Designing a minibinder against a bacterial DUF3052 protein

The target is a bacterial protein containing a DUF3052 domain, and the chain used here may be one domain of the full protein. The site combines its N-terminal stretch with a run of strand carrying several isoleucines, bordered by charged side chains.

Target sequence: MTPYALASLPAMLGIRAGSKVSVINPPRGFVQKLNPLPDGVEFLITAQTGLDVILFFSQDAKELVQRLPALARAMALTGGIWVCWPGGEGIKTSLSEDFVRQAALDIGLVDNKICIIDSTWTGLRLVRRPRGRLDKPEGRKQAPAQA

Starting design, a 65-residue minibinder: MSDEEKQLELMYKRAFDFLKDEKERGFSREELIERGRKYLKEKFGDFPIMDEAYAFVIDMVLAKL

The two are predicted to dock like this:
């Protein structure tokens, strides 16, 4: 037993009161581990947009690469995607932290947090890149603020 | 090993790698403590309830370096 308190799993995953959350392919019992939840948390499918927290469980690198762009489009501007992969003996996976980080970079996301989900699963949080300077329009006629 | 112990071990391993590099760059012990705290909060969350856990991890890392 550790002598020091840790934040709850929902807190570490960024689930707050009123959060819009999607959970994809969770292992048995995962959603129960999120209790007690903050008030007003909504579980939604990824066809919705504006999701605050997306939890994506996968063992397959091809699945991640195929799904990740759509997940990025479903998340809120300030939201995040937790890609969760399993570890340990006897578990076959083509995913690793380095693979997930690179897959994120390939579509313009970056990782900013990591979390032990449970004894089997580790998660890496992917977010939109922080914006640098805004691009300026090409200089001629003034158009609305876009390239 | 419990989920909590695994989480603490992950924090230790990441802080060790980070602070080893910072020490090689010449930061003082006081600077290592502050930089380690900022690093852990960035990677694992800025939760006041975890401040003691972060301080404990940093102390363990610095004792080992």
């Amino acid at each position: 037993m550790t002598p020091y308190a840790l934040a709850s799993l929902p807190a570490m995953l960024g689930i707050r009161a009123g959060s819009k959350v999607s959970v994809i392919n969770p292992p048995r019992g995962f959603v129960q581990k999120l209790n007690p939840l903050p008030d007003g948390v909504e579980f939604l499918i990824t066809a919705q947009t504006g999701l605050d927290v997306i939890l994506f469980f996968s063992q397959d690198a091809k699945e991640l690469v195929q799904r990740l762009p759509a997940l990025a489009r479903a998340m809120a501007l300030t939201g995040g995607i937790w890609v969760c992969w399993p570890g340990g003996e006897g578990i076959k996976t083509s995913l690793s932290e380095d693979f997930v980080r690179q897959a994120a970079l390939d579509i313009g996301l970056v990782d900013n947090k990591i979390c032990i989900i449970d004894s089997t699963w580790t998660g890496l949080r992917l977010v939109r890149r922080p914006r640098g300077r805004l691009d300026k329009p090409e200089g001629r006629k003034q158009a609305p603020a876009q390239a | 090993m419990s989920d909590e112990e695994k989480q603490l071990e992950l924090m230790y391993k990441r802080a060790f790698d980070f602070l080893k590099d910072e020490k090689e760059r010449g930061f003082s012990r006081e600077e290592l403590i502050e930089r380690g705290r900022k690093y852990l909060k960035e990677k694992f969350g800025d939760f006041p309830i975890m401040d003691e856990a972060y301080a404990f991890v940093i102390d363990m890392v610095l004792a080992k370096l």

All structures and effects on binding described here are a model's predictions, and none has been measured.

In the starting design, the binder's first helix lies against target L6, I114 and I116, and the end of its second helix forms hydrogen bonds with target K113 and I114. The following loop and third helix cover target residues from Y4 to M12. Each mutant is made from the running best, initially this design, and compared with it.

The first mutant, E5→K/F47→G, probably impairs binding severely. Binder E5, in the first helix, forms a hydrogen bond with the backbone of target M1, while F47, in the loop after the second helix, rests on target A7, A11 and M12. The mutant cannot be placed reliably on the target. Glycine would leave that nonpolar patch uncovered and loosen the loop, a plausible cause, though the charge reversal at position 5 may contribute. The starting design is kept.

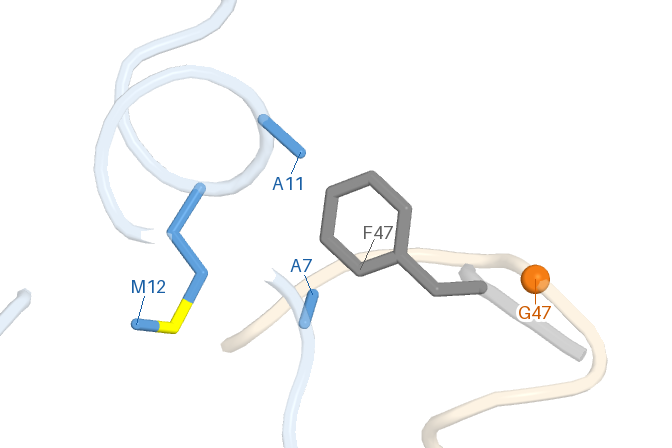
F47→G laid onto the earlier pose beside target A7, A11 and M12, with the old side chain in gray, the new residue in orange and target residues in blue. The close-ups each come from a single predicted structure, whose polar contacts are dashed; the text counts only contacts that most of the models share.

D3→F/Q7→V is predicted to make the binder far less sticky toward the target. In the first helix, D3 forms a salt bridge with target K33, touches target D118 and bonds to the backbone of target S119. Binder Q7 lies against target L6 and I116 and bonds to the latter's backbone. No dependable pose emerges for the mutant. Neither new side chain can form these polar bonds, which may explain the loss, and both are discarded.

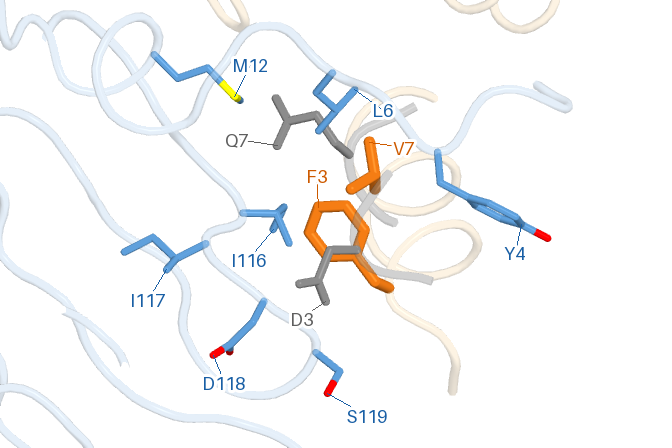
D3→F/Q7→V with target L6, I116, D118 and S119 among the surrounding residues.

Following E52→F/F56→E, modelled binding is essentially unaltered. The substitutions swap an acid and an aromatic ring in the third helix. Both positions touch target Y4 before and after, and binder L8 now reaches it too. This tyrosine seems to accept different neighbors, although the two changes could also offset each other. The starting design remains the running best.

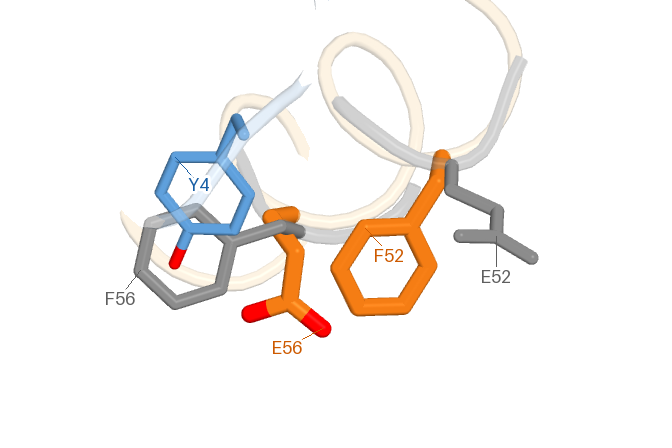
E52→F/F56→E beside target Y4.

R14→K registers as a gain in predicted affinity. At this first-helix position, either side chain forms a salt bridge with target E97 while sitting near the like charge of target R101. The new contacts appear elsewhere, as binder Q7 and M50 both meet target M12. The smaller lysine may let the binder settle differently while preserving the charge pair. This mutant becomes the running best.

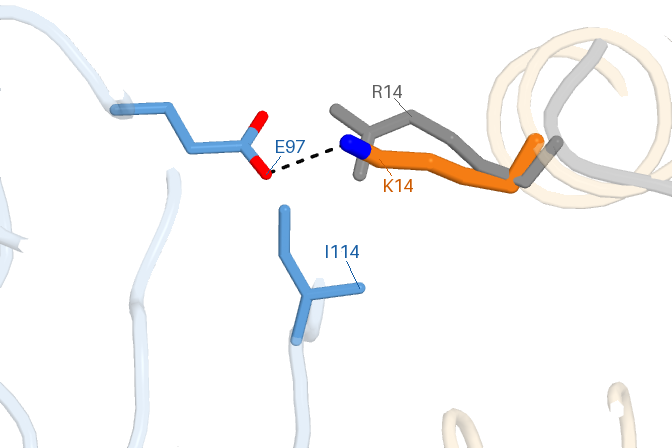
R14→K with target E97 and I114.

For the E42→D/E52→N mutant, computed affinity falls relative to the running best. Position 42, in the second helix, keeps its backbone hydrogen bond to target K113, and position 52 still touches target Y4, so the contacts do not explain the drop. Aspartate and asparagine both favor helices less than glutamate does, which is one possible cost. Neither is carried forward.

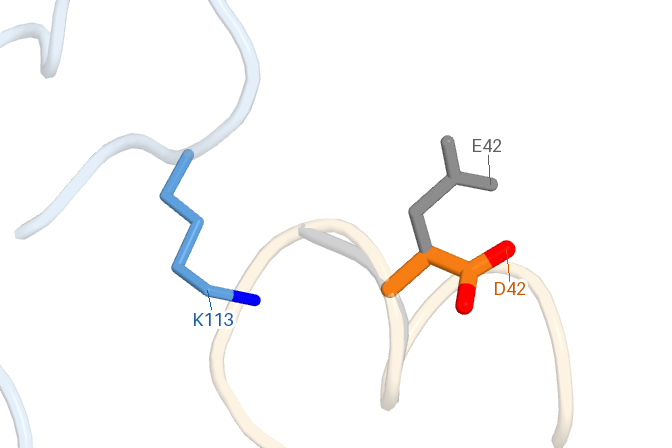
E42→D beside target K113.

F44→M/F56→I probably weakens binding. Binder F44, at the end of the second helix, sits against target I114, whereas methionine only grazes target I114 and M12. I56 retains the contact with target Y4, binder L8 and A53 join it there, and binder L10 reaches target C115. These additions do not compensate. Trading a rigid ring for a flexible chain at position 44 is the likelier cause, though it is not tested alone, and the pair is dropped.

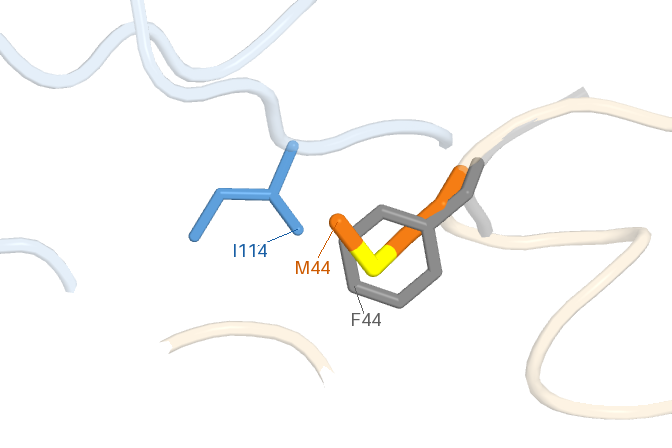
F44→M beside target I114.

F27→Y/K43→R leaves the binder about as sticky as before in the prediction. Loop position 27 has no consistent target contact with either ring. In the second helix, arginine preserves both the salt bridge of K43 with target D111 and its main-chain hydrogen bond with the backbone of target I114, while coming close to the positive target R101. Either basic residue appears to serve, and the running best is unchanged.

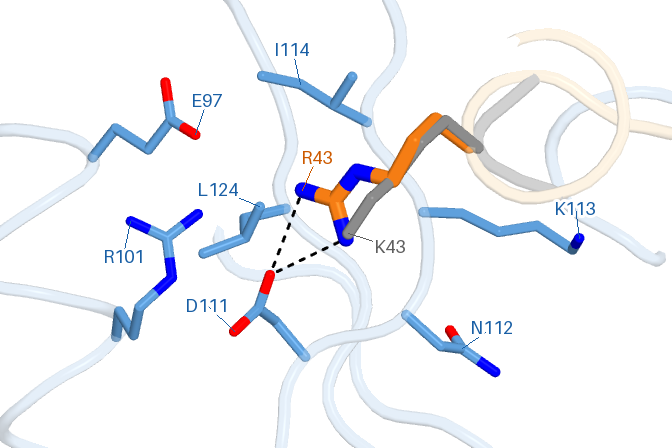
K43→R with target R101, D111, K113 and I114 among its neighbors.

Following L10→K, predicted binding is sharply reduced. Binder L10, in the first helix, lies on target I114 and I116, and with lysine there the model finds no convincing complex. This single substitution shows how much the position matters. A charged group pressed against two isoleucines would presumably give up its water without gaining a partner. Leucine stays.

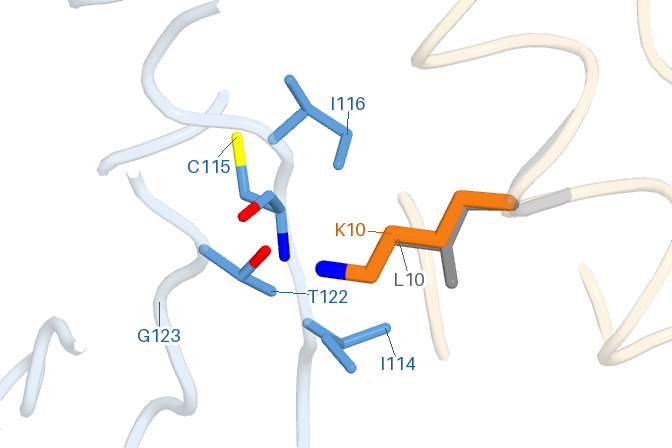
L10→K laid onto the earlier pose, near target I114, C115, I116 and T122.

E4→D/L8→I moves expected affinity up. Both positions are early in the first helix. D4 touches target L6 as the glutamate does, while I8 rests on target T2 in place of the leucine's glancing contact with target L6. Binder A53 also gains a contact with target Y4. The pair seems to fit the target's N-terminal stretch more closely, though neither substitution can be credited separately. Both join K14 in the running best.

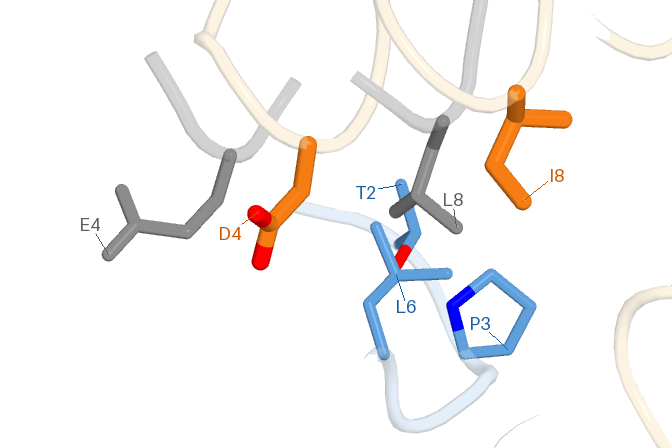
E4→D/L8→I with target T2, P3 and L6.

For the K43→G mutant, predicted affinity falls far below that of the running best. The main chain of K43 bonds to the backbone of target I114, and the mutant has no trustworthy pose. Glycine could make the same bond in principle, but its flexibility may unsettle the helix end that presents it. It also removes the side chain that pairs with target D111 in some of the modelled complexes. K43 is retained.

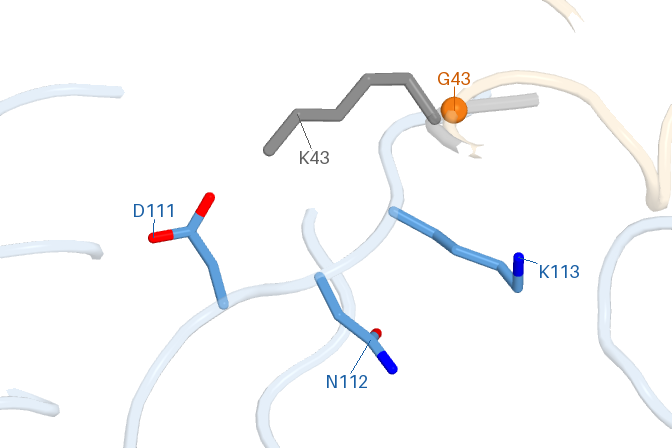
K43→G laid onto the earlier pose, with target D111, N112 and K113.

L10→F/F44→V probably does great harm to binding. Binder L10 and F44 both contact target I114, with L10 also covering target I116, and the mutant's position on the target is uncertain. Enlarging one side chain while shrinking the other keeps the region nonpolar, so the result suggests that shape matters here as well as hydrophobicity. Neither change is kept.

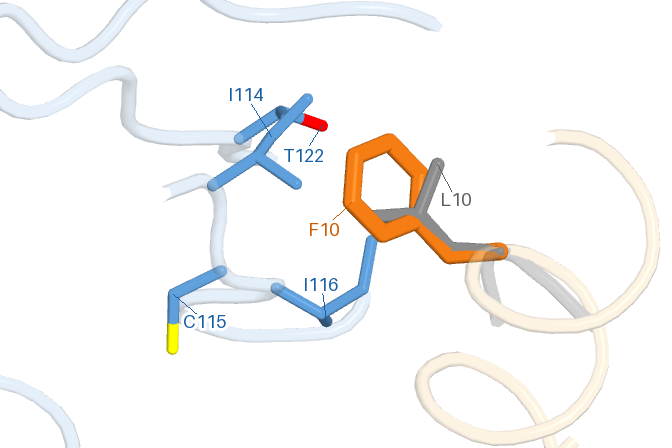
L10→F laid onto the earlier pose, with target I114, C115, I116 and T122.

D4→W renders the modelled binder much less sticky. The aspartate lies against target L6, and the tryptophan mutant yields no reliable arrangement of the two chains. Although a neighboring leucine might seem to invite a nonpolar partner, the large ring may not fit. An acid near the start of a helix also tends to stabilize it, a benefit that both aspartate and glutamate would offer. D4 stays.

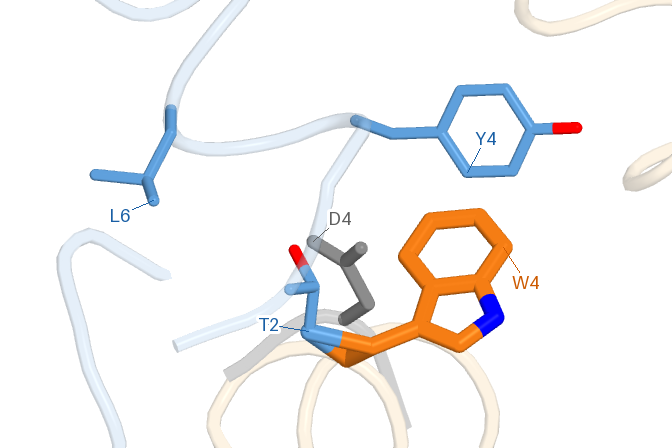
D4→W with target T2, Y4 and L6.

Following I49→E/F56→K, computed binding is enhanced. In the third helix, I49 touches target A5 and A7, while E49 touches only the latter, and K56 takes over the contact with target Y4. Binder F27 now reaches target K141, whereas binder E5 loses target M1 and binder Q7 loses target M12. These contacts do not readily explain the gain; charged residues may simply suit partly exposed positions. The mutant becomes the running best.

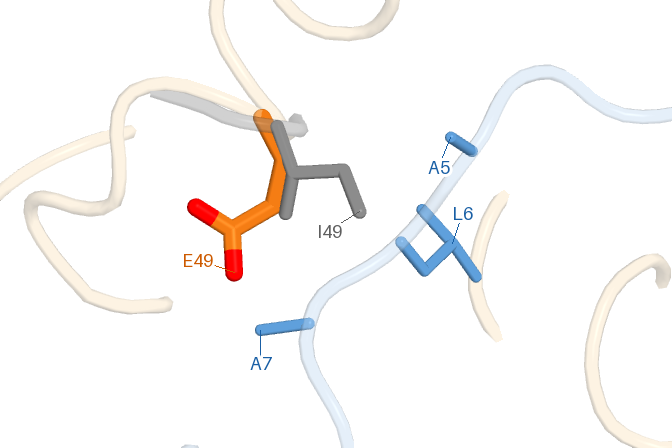
I49→E beside target A5, L6 and A7.

Q7→L/K43→Y registers as a large loss of predicted affinity. Binder L7 keeps the contacts with target L6 and I116 and adds target M12, but gives up the hydrogen bond to the target I116 backbone. Y43 retains the main-chain bond with target I114, lies along target N112 to I114, and replaces the salt bridge with hydrogen bonds to target D111 and R101. Binder K14 and F27 lose touch with target I114 and K141, respectively. Either lost polar interaction could matter, and the pair is set aside.

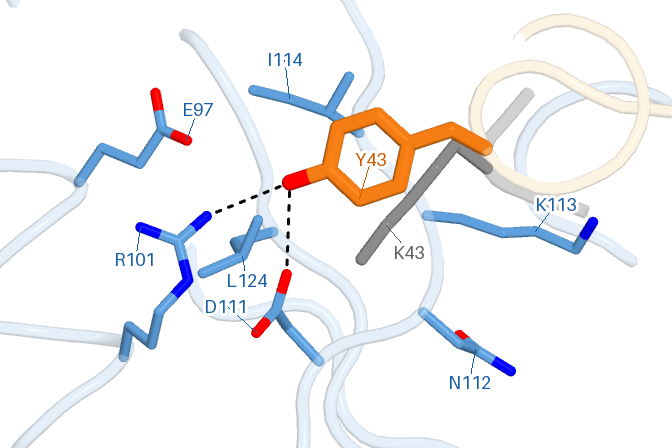
K43→Y with target R101, D111, N112, K113 and I114 among the residues shown.

For Q7→L alone, expected affinity falls steeply against the running best, so the tyrosine is not needed for a large loss. Leucine again touches target L6, M12 and I116 without bonding to the backbone. The same K14 and F27 contacts disappear, as does the bond from binder K6 to the backbone of target S119. The glutamine appears to hold the first helix in register along the strand, and it is kept.

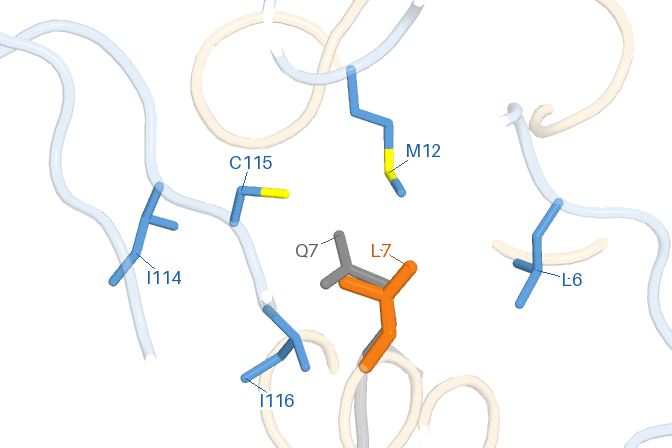
Q7→L with target L6, M12, I114, C115 and I116.

D3→I/Q7→Y probably weakens binding greatly. I3 still touches target D118 but loses the bond to the backbone of target S119. Y7 contacts target L6, M12, C115 and I116 and does keep a hydrogen bond to the I116 backbone, while binder K14 loses target I114. That bond is evidently not enough by itself. The tyrosine's bulk, the missing aspartate or both may be responsible, and neither substitution is adopted.

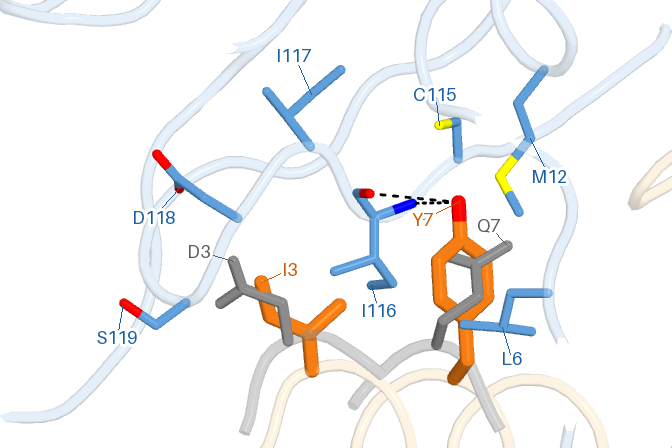
D3→I/Q7→Y with target L6, M12, I116, D118 and S119 among their neighbors.

L10→Y/E52→F is predicted to leave the binder far less sticky. Beforehand, L10 covers target I114 and I116 while E52 only brushes target Y4; afterward, the binder cannot be positioned with confidence. Tyrosine is the stronger suspect, since F52 is tolerated in an earlier pair and every mutant that replaces L10 fares badly. The running best stands.

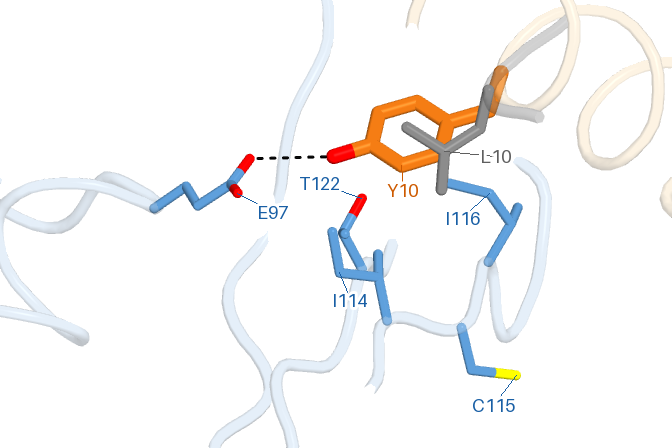
L10→Y laid onto no particular side of the site's other residues, with target E97, I114, C115, I116 and T122 drawn.

The best design overall carries E4→D/L8→I/R14→K/I49→E/F56→K. It is predicted to bind far better than the starting design, and its interface is modelled with confidence.

Final sequence: MSDDEKQIELMYKKAFDFLKDEKERGFSREELIERGRKYLKEKFGDFPEMDEAYAKVIDMVLAKL

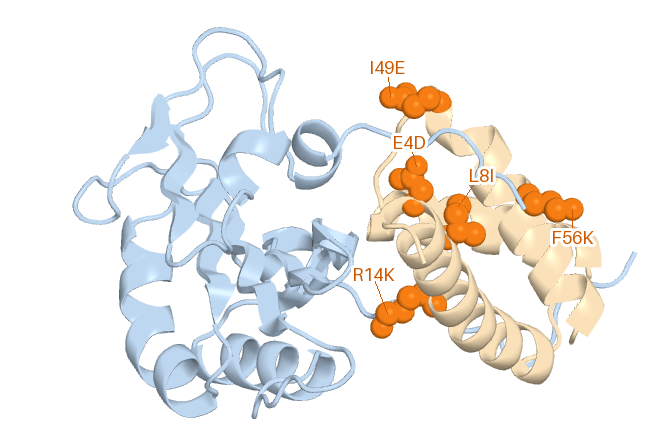
The final complex, with the target in pale blue, the binder in pale orange and the side chains that differ from the start as orange spheres.

The predictions favor a binder that covers target I114 and I116 with well-fitted nonpolar side chains and forms hydrogen bonds with the backbone around them. On the binder, that means leucine at 10, glutamine at 7 and lysine or arginine at 43, near target D111. Paired substitutions suggest keeping aspartate at 3 and phenylalanine at 44 and 47, the last covering target A7, A11 and M12. Lysine is preferred to arginine at 14, opposite target E97.

Toward the target's N-terminus, the predictions favor binder D4 with I8 and E49 with K56, and the third helix appears the most open to change. They argue against a lysine or aromatic ring at 10, tryptophan at 4, glycine at 43 and probably at 47, and exchanging the hydrogen bond of Q7 for extra nonpolar contact.